User: The target is an iron-sulfur cluster assembly accessory protein from Myxococcota.

Target sequence: MANQDQTPTPPPVPTPAPATPAPAISKREVEITAAAAAEIIRQREKRGTPGSRIRVGVRGGGCTGFTYVFEWADEVRKTDKEFTAHGASIVVDPKSLVFLGGMQLDFVRNIMGHGFKFNNPNAKGECGCGESVQF

Starting minibinder: SNYISFTIEEVRDALQQLYDEEDEPDFNLMALMHLRMIVMRQNDEELKREFLRLFPIVLEKIEEKRRRKRAQQ

In silico complex, binder last:
Amino acid sequence: MANQDQTPTPPPVPTPAPATPAPAISKREVEITAAAAAEIIRQREKRGTPGSRIRVGVRGGGCTGFTYVFEWADEVRKTDKEFTAHGASIVVDPKSLVFLGGMQLDFVRNIMGHGFKFNNPNAKGECGCGESVQF
Amino acid sequence: SNYISFTIEEVRDALQQLYDEEDEPDFNLMALMHLRMIVMRQNDEELKREFLRLFPIVLEKIEEKRRRKRAQQ
Repeated sequence: MANQDQTPTPPPVPTPAPATPAPAISKREVEITAAAAAEIIRQREKRGTPGSRIRVGVRGGGCTGFTYVFEWADEVRKTDKEFTAHGASIVVDPKSLVFLGGMQLDFVRNIMGHGFKFNNPNAKGECGCGESVQF
Repeated sequence: SNYISFTIEEVRDALQQLYDEEDEPDFNLMALMHLRMIVMRQNDEELKREFLRLFPIVLEKIEEKRRRKRAQQ
């Protein structure tokens, strides 16, 4: 006779302590994963530019009407926002931050290839390659 | 959903860039409208008031650039 419901279940495992900080996701920040940072560093070393930053942004174009910008930053303006994690830095201009705040920059490998991935909660859709985006 | 929120300084910086940029006026119009959506859903009346003061100025500048680009075709 199964008795899974005849007696109260013993106390469950201890409730995880609420002292674990809830992730306070800043709505104005851009996150860089360890995988993305490692790949930025790897490419920076191959270029011979160990202090370089990546510009991440958005421009018009592409199959969904918008395209991510992903390029080495030749200039950094005072109004640019800089985000640093895991030893790598990106810069985002104020216009692009309208679309990219709260996003995560990742790097993935799979059988179709490898590349940077933008996990953007503000996006309504993306091309399969992840280079074009709809807002 | 995870919506970005902006400080008043970030709004001013974005509006200044949109006002100044000559390239991509169609995209910049859409960026301006997206910024409006973000600002208007925030619970910050000073931010909304400042945005609404600057919005028509930036909008007119972007539309001027759009007209210039069409005339250059």

Model: All structures and binding effects discussed here are computed, not measured.

User: The first round is D13->E, in the binder's first helix, where D13 rests on target P94. Is predicted binding better afterward, or not?

Model: Not. It's worse. E13 keeps the P94 contact and reaches target K81 for a salt bridge, so the contacts don't explain the decline. The starting sequence remains the working design.

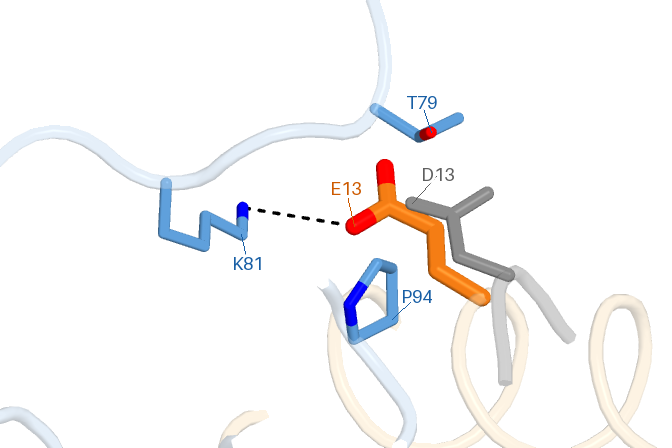
D13->E near target T79, K81 and P94, with the old side chain gray, the new one orange and target residues blue. Here and below, any dashes link polar atoms that lie close in one sampled model; the text goes by what most predictions agree on, which may be fewer bonds.

User: F27, in the binder's second helix, lies against target V58, R59, G60, F66, K95 and F99. Is F27->Y expected to increase affinity?

Model: No; a decrease is expected. Y27 keeps those neighbors and hydrogen-bonds to the V58 backbone, while binder T7 loses touch with target R28. Burying a hydroxyl in this largely nonpolar pocket may cost more than the bond repays.

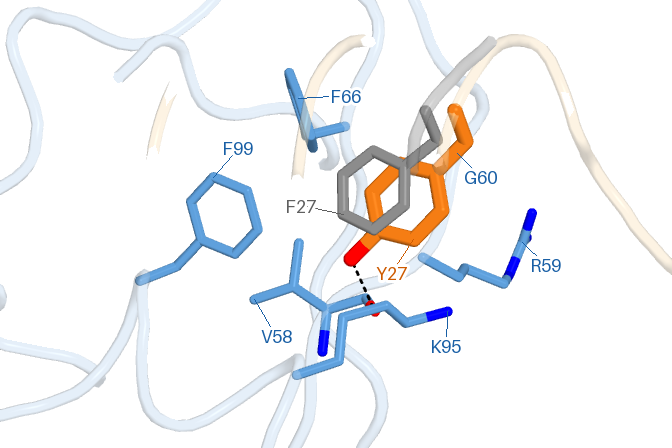
F27->Y among target V58, R59, G60, F66, K95 and F99.

User: Binder L18, in the first helix, leans on target K95. Does L18->F hurt predicted binding?

Model: Yes, badly. F18 still touches K95 and gains no other partner. The rigid ring may crowd a lysine that several binder side chains converge on.

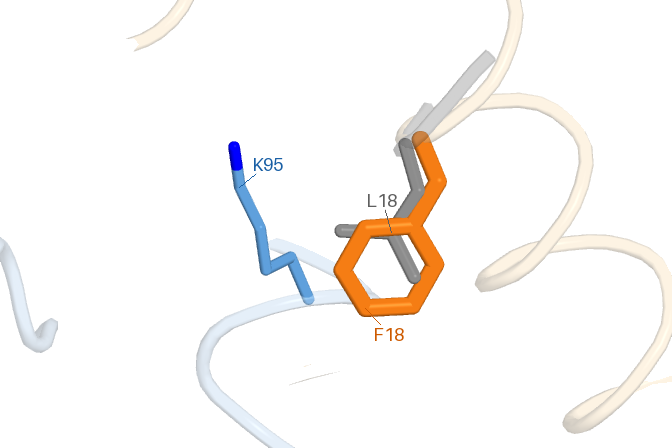
L18->F beside target K95.

User: Binder loop residue S5 grazes target K27 and R28. Binder Q17 lies along target D93 and K95, hydrogen-bonding to D93 and the K95 backbone. Do S5->D and Q17->Y strengthen or weaken the modelled complex?

Model: They weaken it greatly, leaving no reliable binding pose. Tyrosine probably cannot reproduce the glutamine amide's hydrogen bonds, but either substitution could be responsible.

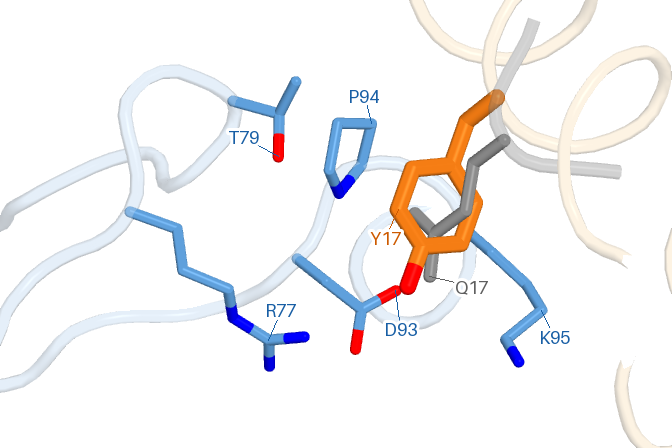
Q17->Y near target D93, P94 and K95.

User: In the loop between the binder's helices, E21 and E24 form salt bridges with target K95. E21 also sits near the like-charged target D93, and E24 hydrogen-bonds to the target's G60 backbone. Is predicted binding better after E21->M and E24->L, or not?

Model: Not. It's far worse, and the binder cannot be placed with confidence. Nonpolar side chains likely leave the charge of K95 uncompensated.

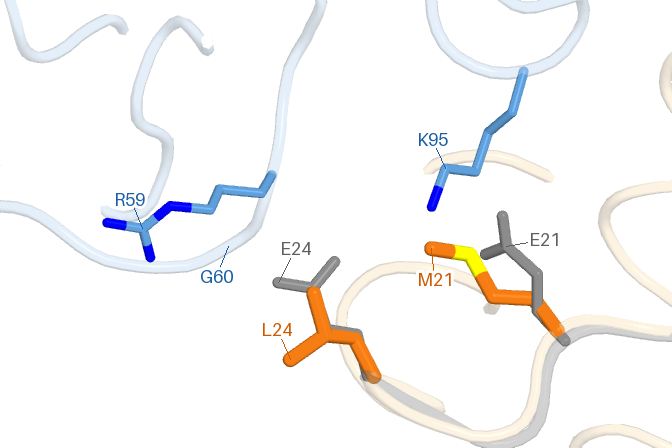
E21->M and E24->L overlaid on the working design's pose, near target R59, G60 and K95.

User: Binder A14, in the first helix, touches target P94. Is A14->F expected to increase affinity when paired with Q17->Y, which replaces the amide bonded to target D93 and K95?

Model: No; a large decrease is expected, with no dependable pose. Both variants carrying Y17 fare this way, which casts suspicion on it, although F14 may also be too bulky.

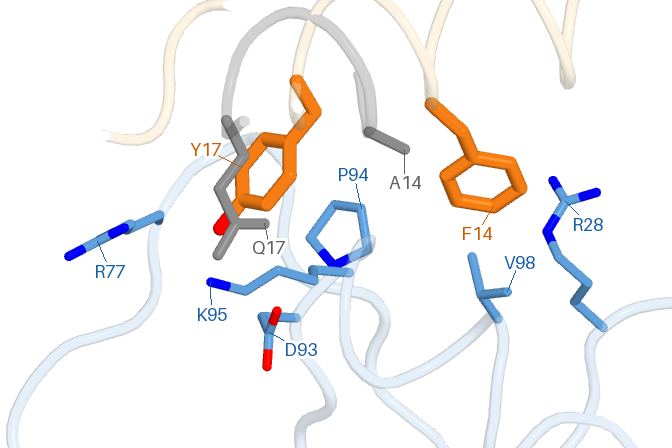
A14->F and Q17->Y near target D93, P94, K95 and V98.

User: Binder E21 pairs with target K95, and L35, in the second helix, contacts target V98. Do E21->Q and L35->M hurt predicted binding?

Model: Yes, severely. Q21 offers K95 a hydrogen bond in place of the salt bridge. M35 still meets V98, but binder F6 loses target L97 and binder I38 loses V98. Both the missing charge and the looser packing could contribute.

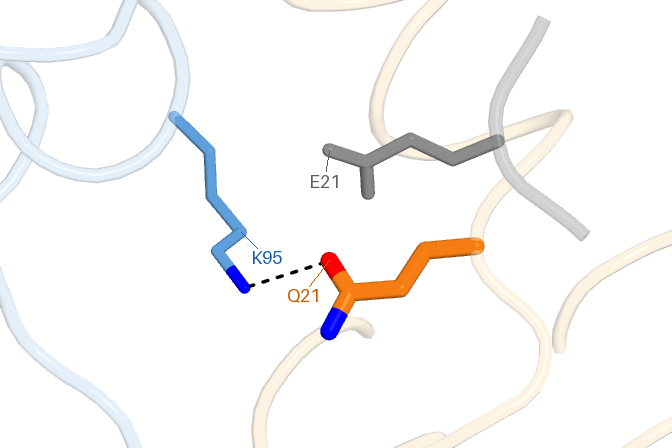
E21->Q beside target K95.

User: Binder Y3 only brushes target K27, while E24 holds target K95 and the G60 backbone. Do Y3->D and E24->W strengthen or weaken the modelled complex?

Model: They weaken it sharply. D3 stays marginal, and W24 lies against target R59 without either of the glutamate's polar interactions. That loss is the likelier cause, though it isn't isolated.

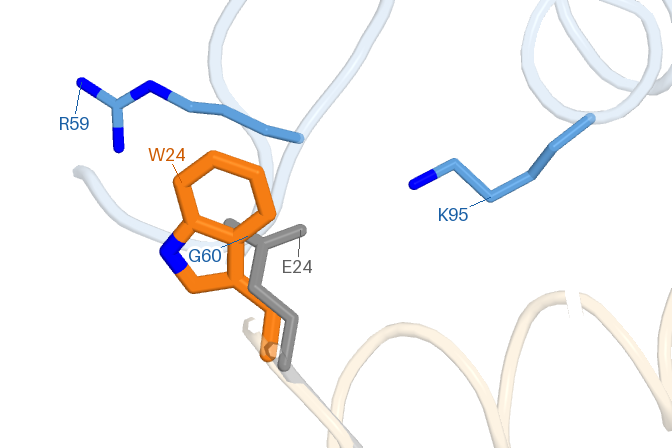
E24->W near target R59, G60 and K95.

User: Is predicted binding better after A14->V alone, where the binder's alanine touches target P94, or not?

Model: Better, yes. V14 keeps P94 and also reaches target V98. Its extra methyl groups probably fill a small hydrophobic gap against that target helix. The working design now carries V14.

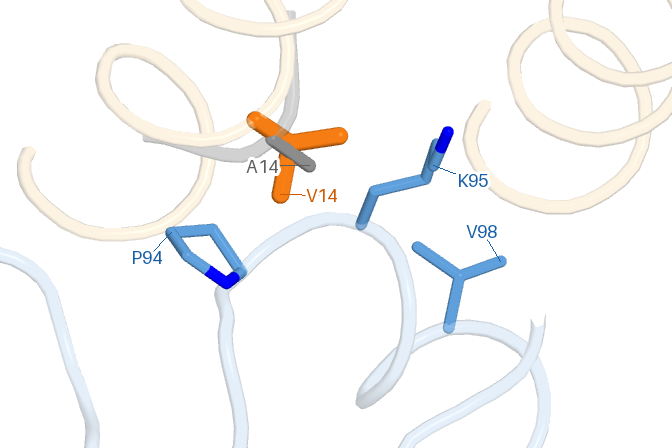
A14->V near target P94, K95 and V98.

User: F6, in the binder's opening loop, sits on target L97 and V98, and L35 now only skims V98. Are F6->L and L35->Q expected to increase affinity?

Model: No; a large decrease is expected, and the pose becomes uncertain. One side chain shrinks and the other turns polar, plausibly leaving this hydrophobic patch poorly covered.

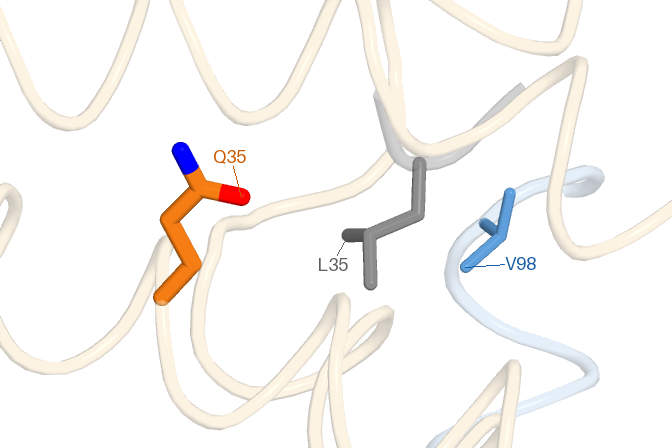
L35->Q overlaid on the working design's pose, beside target V98.

User: Binder D13 now contacts target T79 and P94, with L35 still at the edge of target V98. Do D13->Q and L35->A hurt predicted binding?

Model: Yes, they hurt it. Q13 keeps P94 but loses T79, and A35 contacts V98. Together with D13->E, this suggests that position 13 prefers the short aspartate, though the smaller A35 may share the blame.

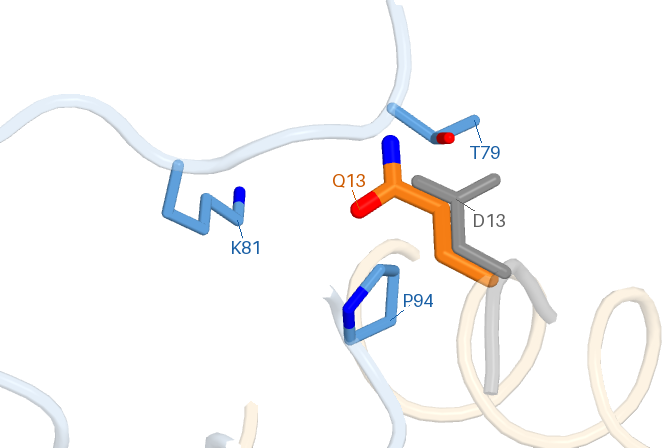
D13->Q near target T79, K81 and P94.

User: Does E21->D, shortening a binder side chain that pairs with target K95, strengthen or weaken the modelled complex?

Model: It does neither. D21 keeps the salt bridge, suggesting that charge matters more than length here. The working design retains E21.

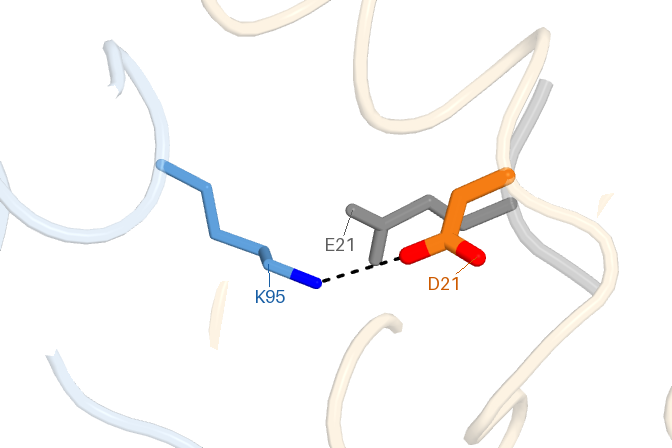
E21->D beside target K95.

User: Binder D13 touches target T79 and P94, and A31, in the second helix, sits against target K95 and F99. Is predicted binding better after D13->S and A31->L, or not?

Model: Not. It's far worse, with no trustworthy pose. Leucine may not fit where alanine lies so close to the target, but the effect of S13 cannot be separated out.

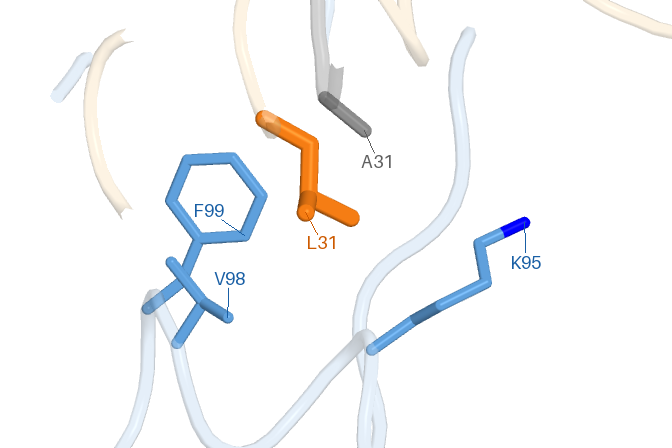
A31->L near target K95, V98 and F99.

User: Is E21->R, reversing a binder charge that pairs with target K95, expected to increase affinity?

Model: No; a steep decrease is expected, and no convincing pose emerges. Arginine probably repels K95. Of the residues tried at position 21, only the acidic ones preserve predicted binding.

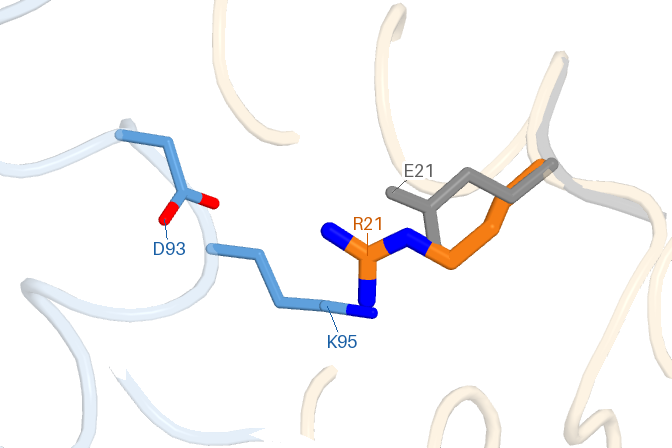
E21->R overlaid on the working design's pose, near target D93 and K95.

User: Binder F6 covers target L97 and V98, and E10, in the first helix, now forms a salt bridge with target K81. Do F6->W and E10->D hurt predicted binding?

Model: No, they help. W6 keeps L97 and V98 and extends to target R28, while D10 pairs with both R28 and K81. Binder H34 loses its contact with V98. The broader ring and shorter acid may jointly secure R28, though neither can be credited alone. Both join V14 in the working design.

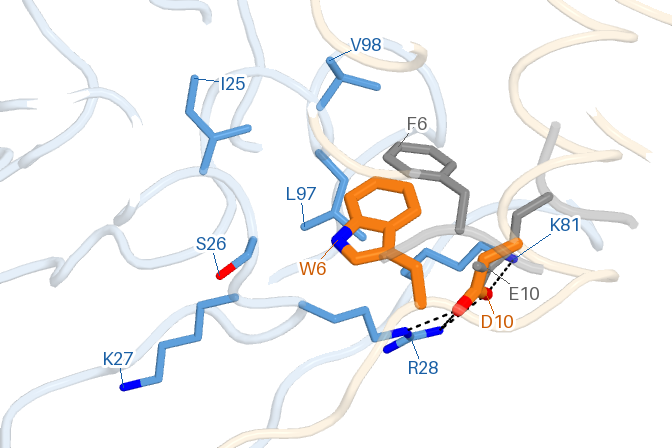
F6->W and E10->D near target R28, K81, L97 and V98.

User: Binder F27 now contacts target V58, R59, F66, K95 and F99, and H34, further along the second helix, meets target F99 and F135. Do F27->L and H34->Q strengthen or weaken the modelled complex?

Model: They do neither. L27 keeps R59, F66 and F99, Q34 shifts to target V98, and binder M30 picks up F135. A smaller nonpolar side chain seems tolerable at position 27, at least in this pairing. The working design is unchanged.

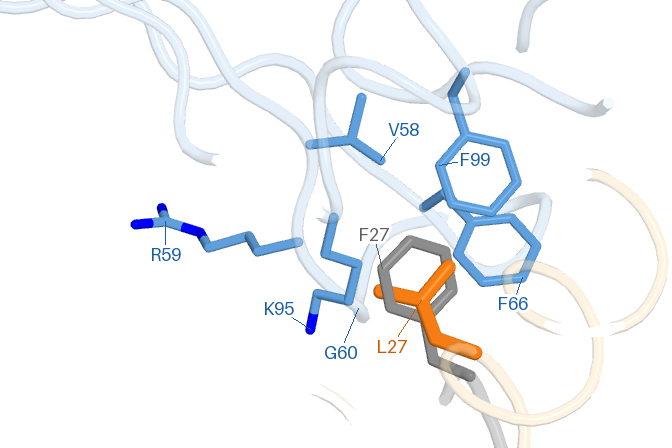
F27->L among target V58, R59, F66, K95 and F99.

User: Binder D10 bridges target R28 and K81, and L35 contacts target V98. Is predicted binding better after D10->W and L35->I, or not?

Model: Not. It's much worse. W10 lies against target R28, P94, L97 and V98 and hydrogen-bonds to the P94 backbone, but its position's salt bridges are gone. I35 keeps V98. Binder V14 gains target K95, yet E24 loses K95 and R59, and M30 loses target F99. The added bulk may shift the binder at the expense of its charge pairs, though I35 could contribute.

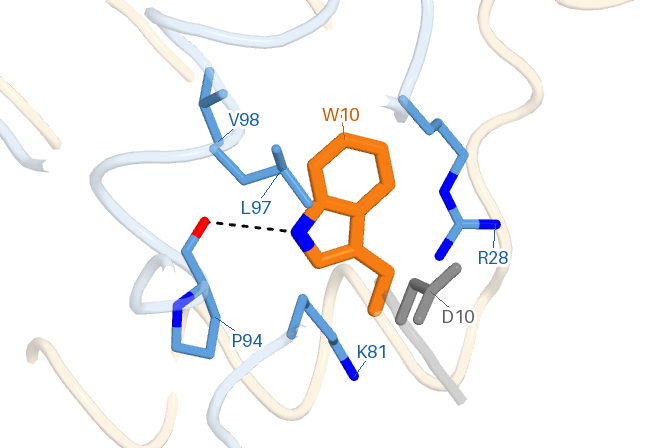
D10->W near target R28, K81, P94, L97 and V98.

User: Is H34->Q alone expected to increase affinity, given that the binder's histidine touches target F99 and F135?

Model: No; no change is expected. Q34 keeps F99 and trades F135 for target V98, apparently an even exchange. This also suggests that Q34 was not masking a large effect of F27->L. The working design keeps H34.

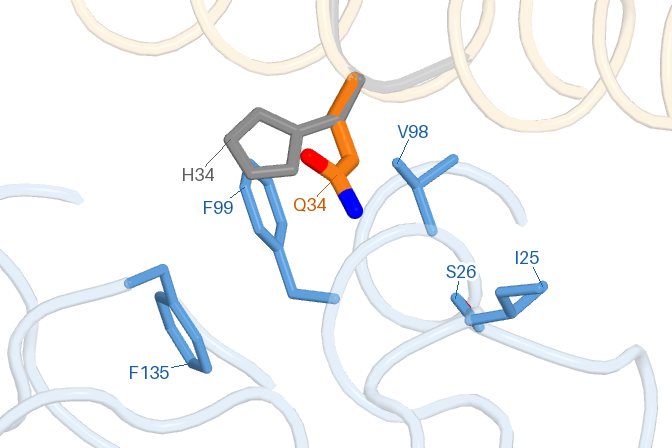
H34->Q near target V98, F99 and F135.

User: Which design is best overall?

Model: The one carrying F6->W, E10->D and A14->V. It is predicted to bind far better than the start, with a confidently modelled interface.

Final sequence: SNYISWTIEDVRDVLQQLYDEEDEPDFNLMALMHLRMIVMRQNDEELKREFLRLFPIVLEKIEEKRRRKRAQQ

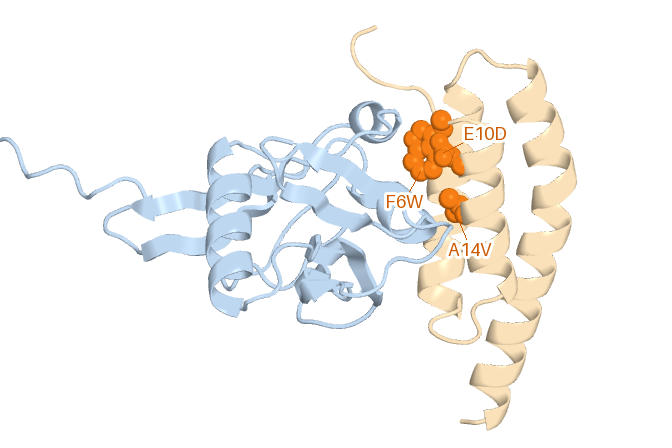
The final complex, with the target pale blue, the binder pale orange and the side chains that differ from the start as orange spheres.

User: What does this target want from a binder?

Model: The predictions favor close nonpolar cover of the target helix bearing P94, L97, V98 and F99. In the binder, that means a large aromatic at position 6, valine at 14 and probably a small residue at 31, with L35 and I38 against V98. Position 27 suits phenylalanine, or apparently leucine, in the pocket by target F66 and F99, while 34 accepts histidine or glutamine.

They also favor acids facing the target's basic residues: binder D10 for R28 and K81, aspartate at 13 near K81, and E24 plus either acid at 21 for K95. Binder Q17 and N28 add hydrogen bonds around that lysine.

The predictions argue against removing or reversing the charges facing target K95, and against phenylalanine at binder position 18 or tyrosine at 27. Bulky replacements at 10, 17 and 31 also look unfavorable, although each appears only alongside another substitution.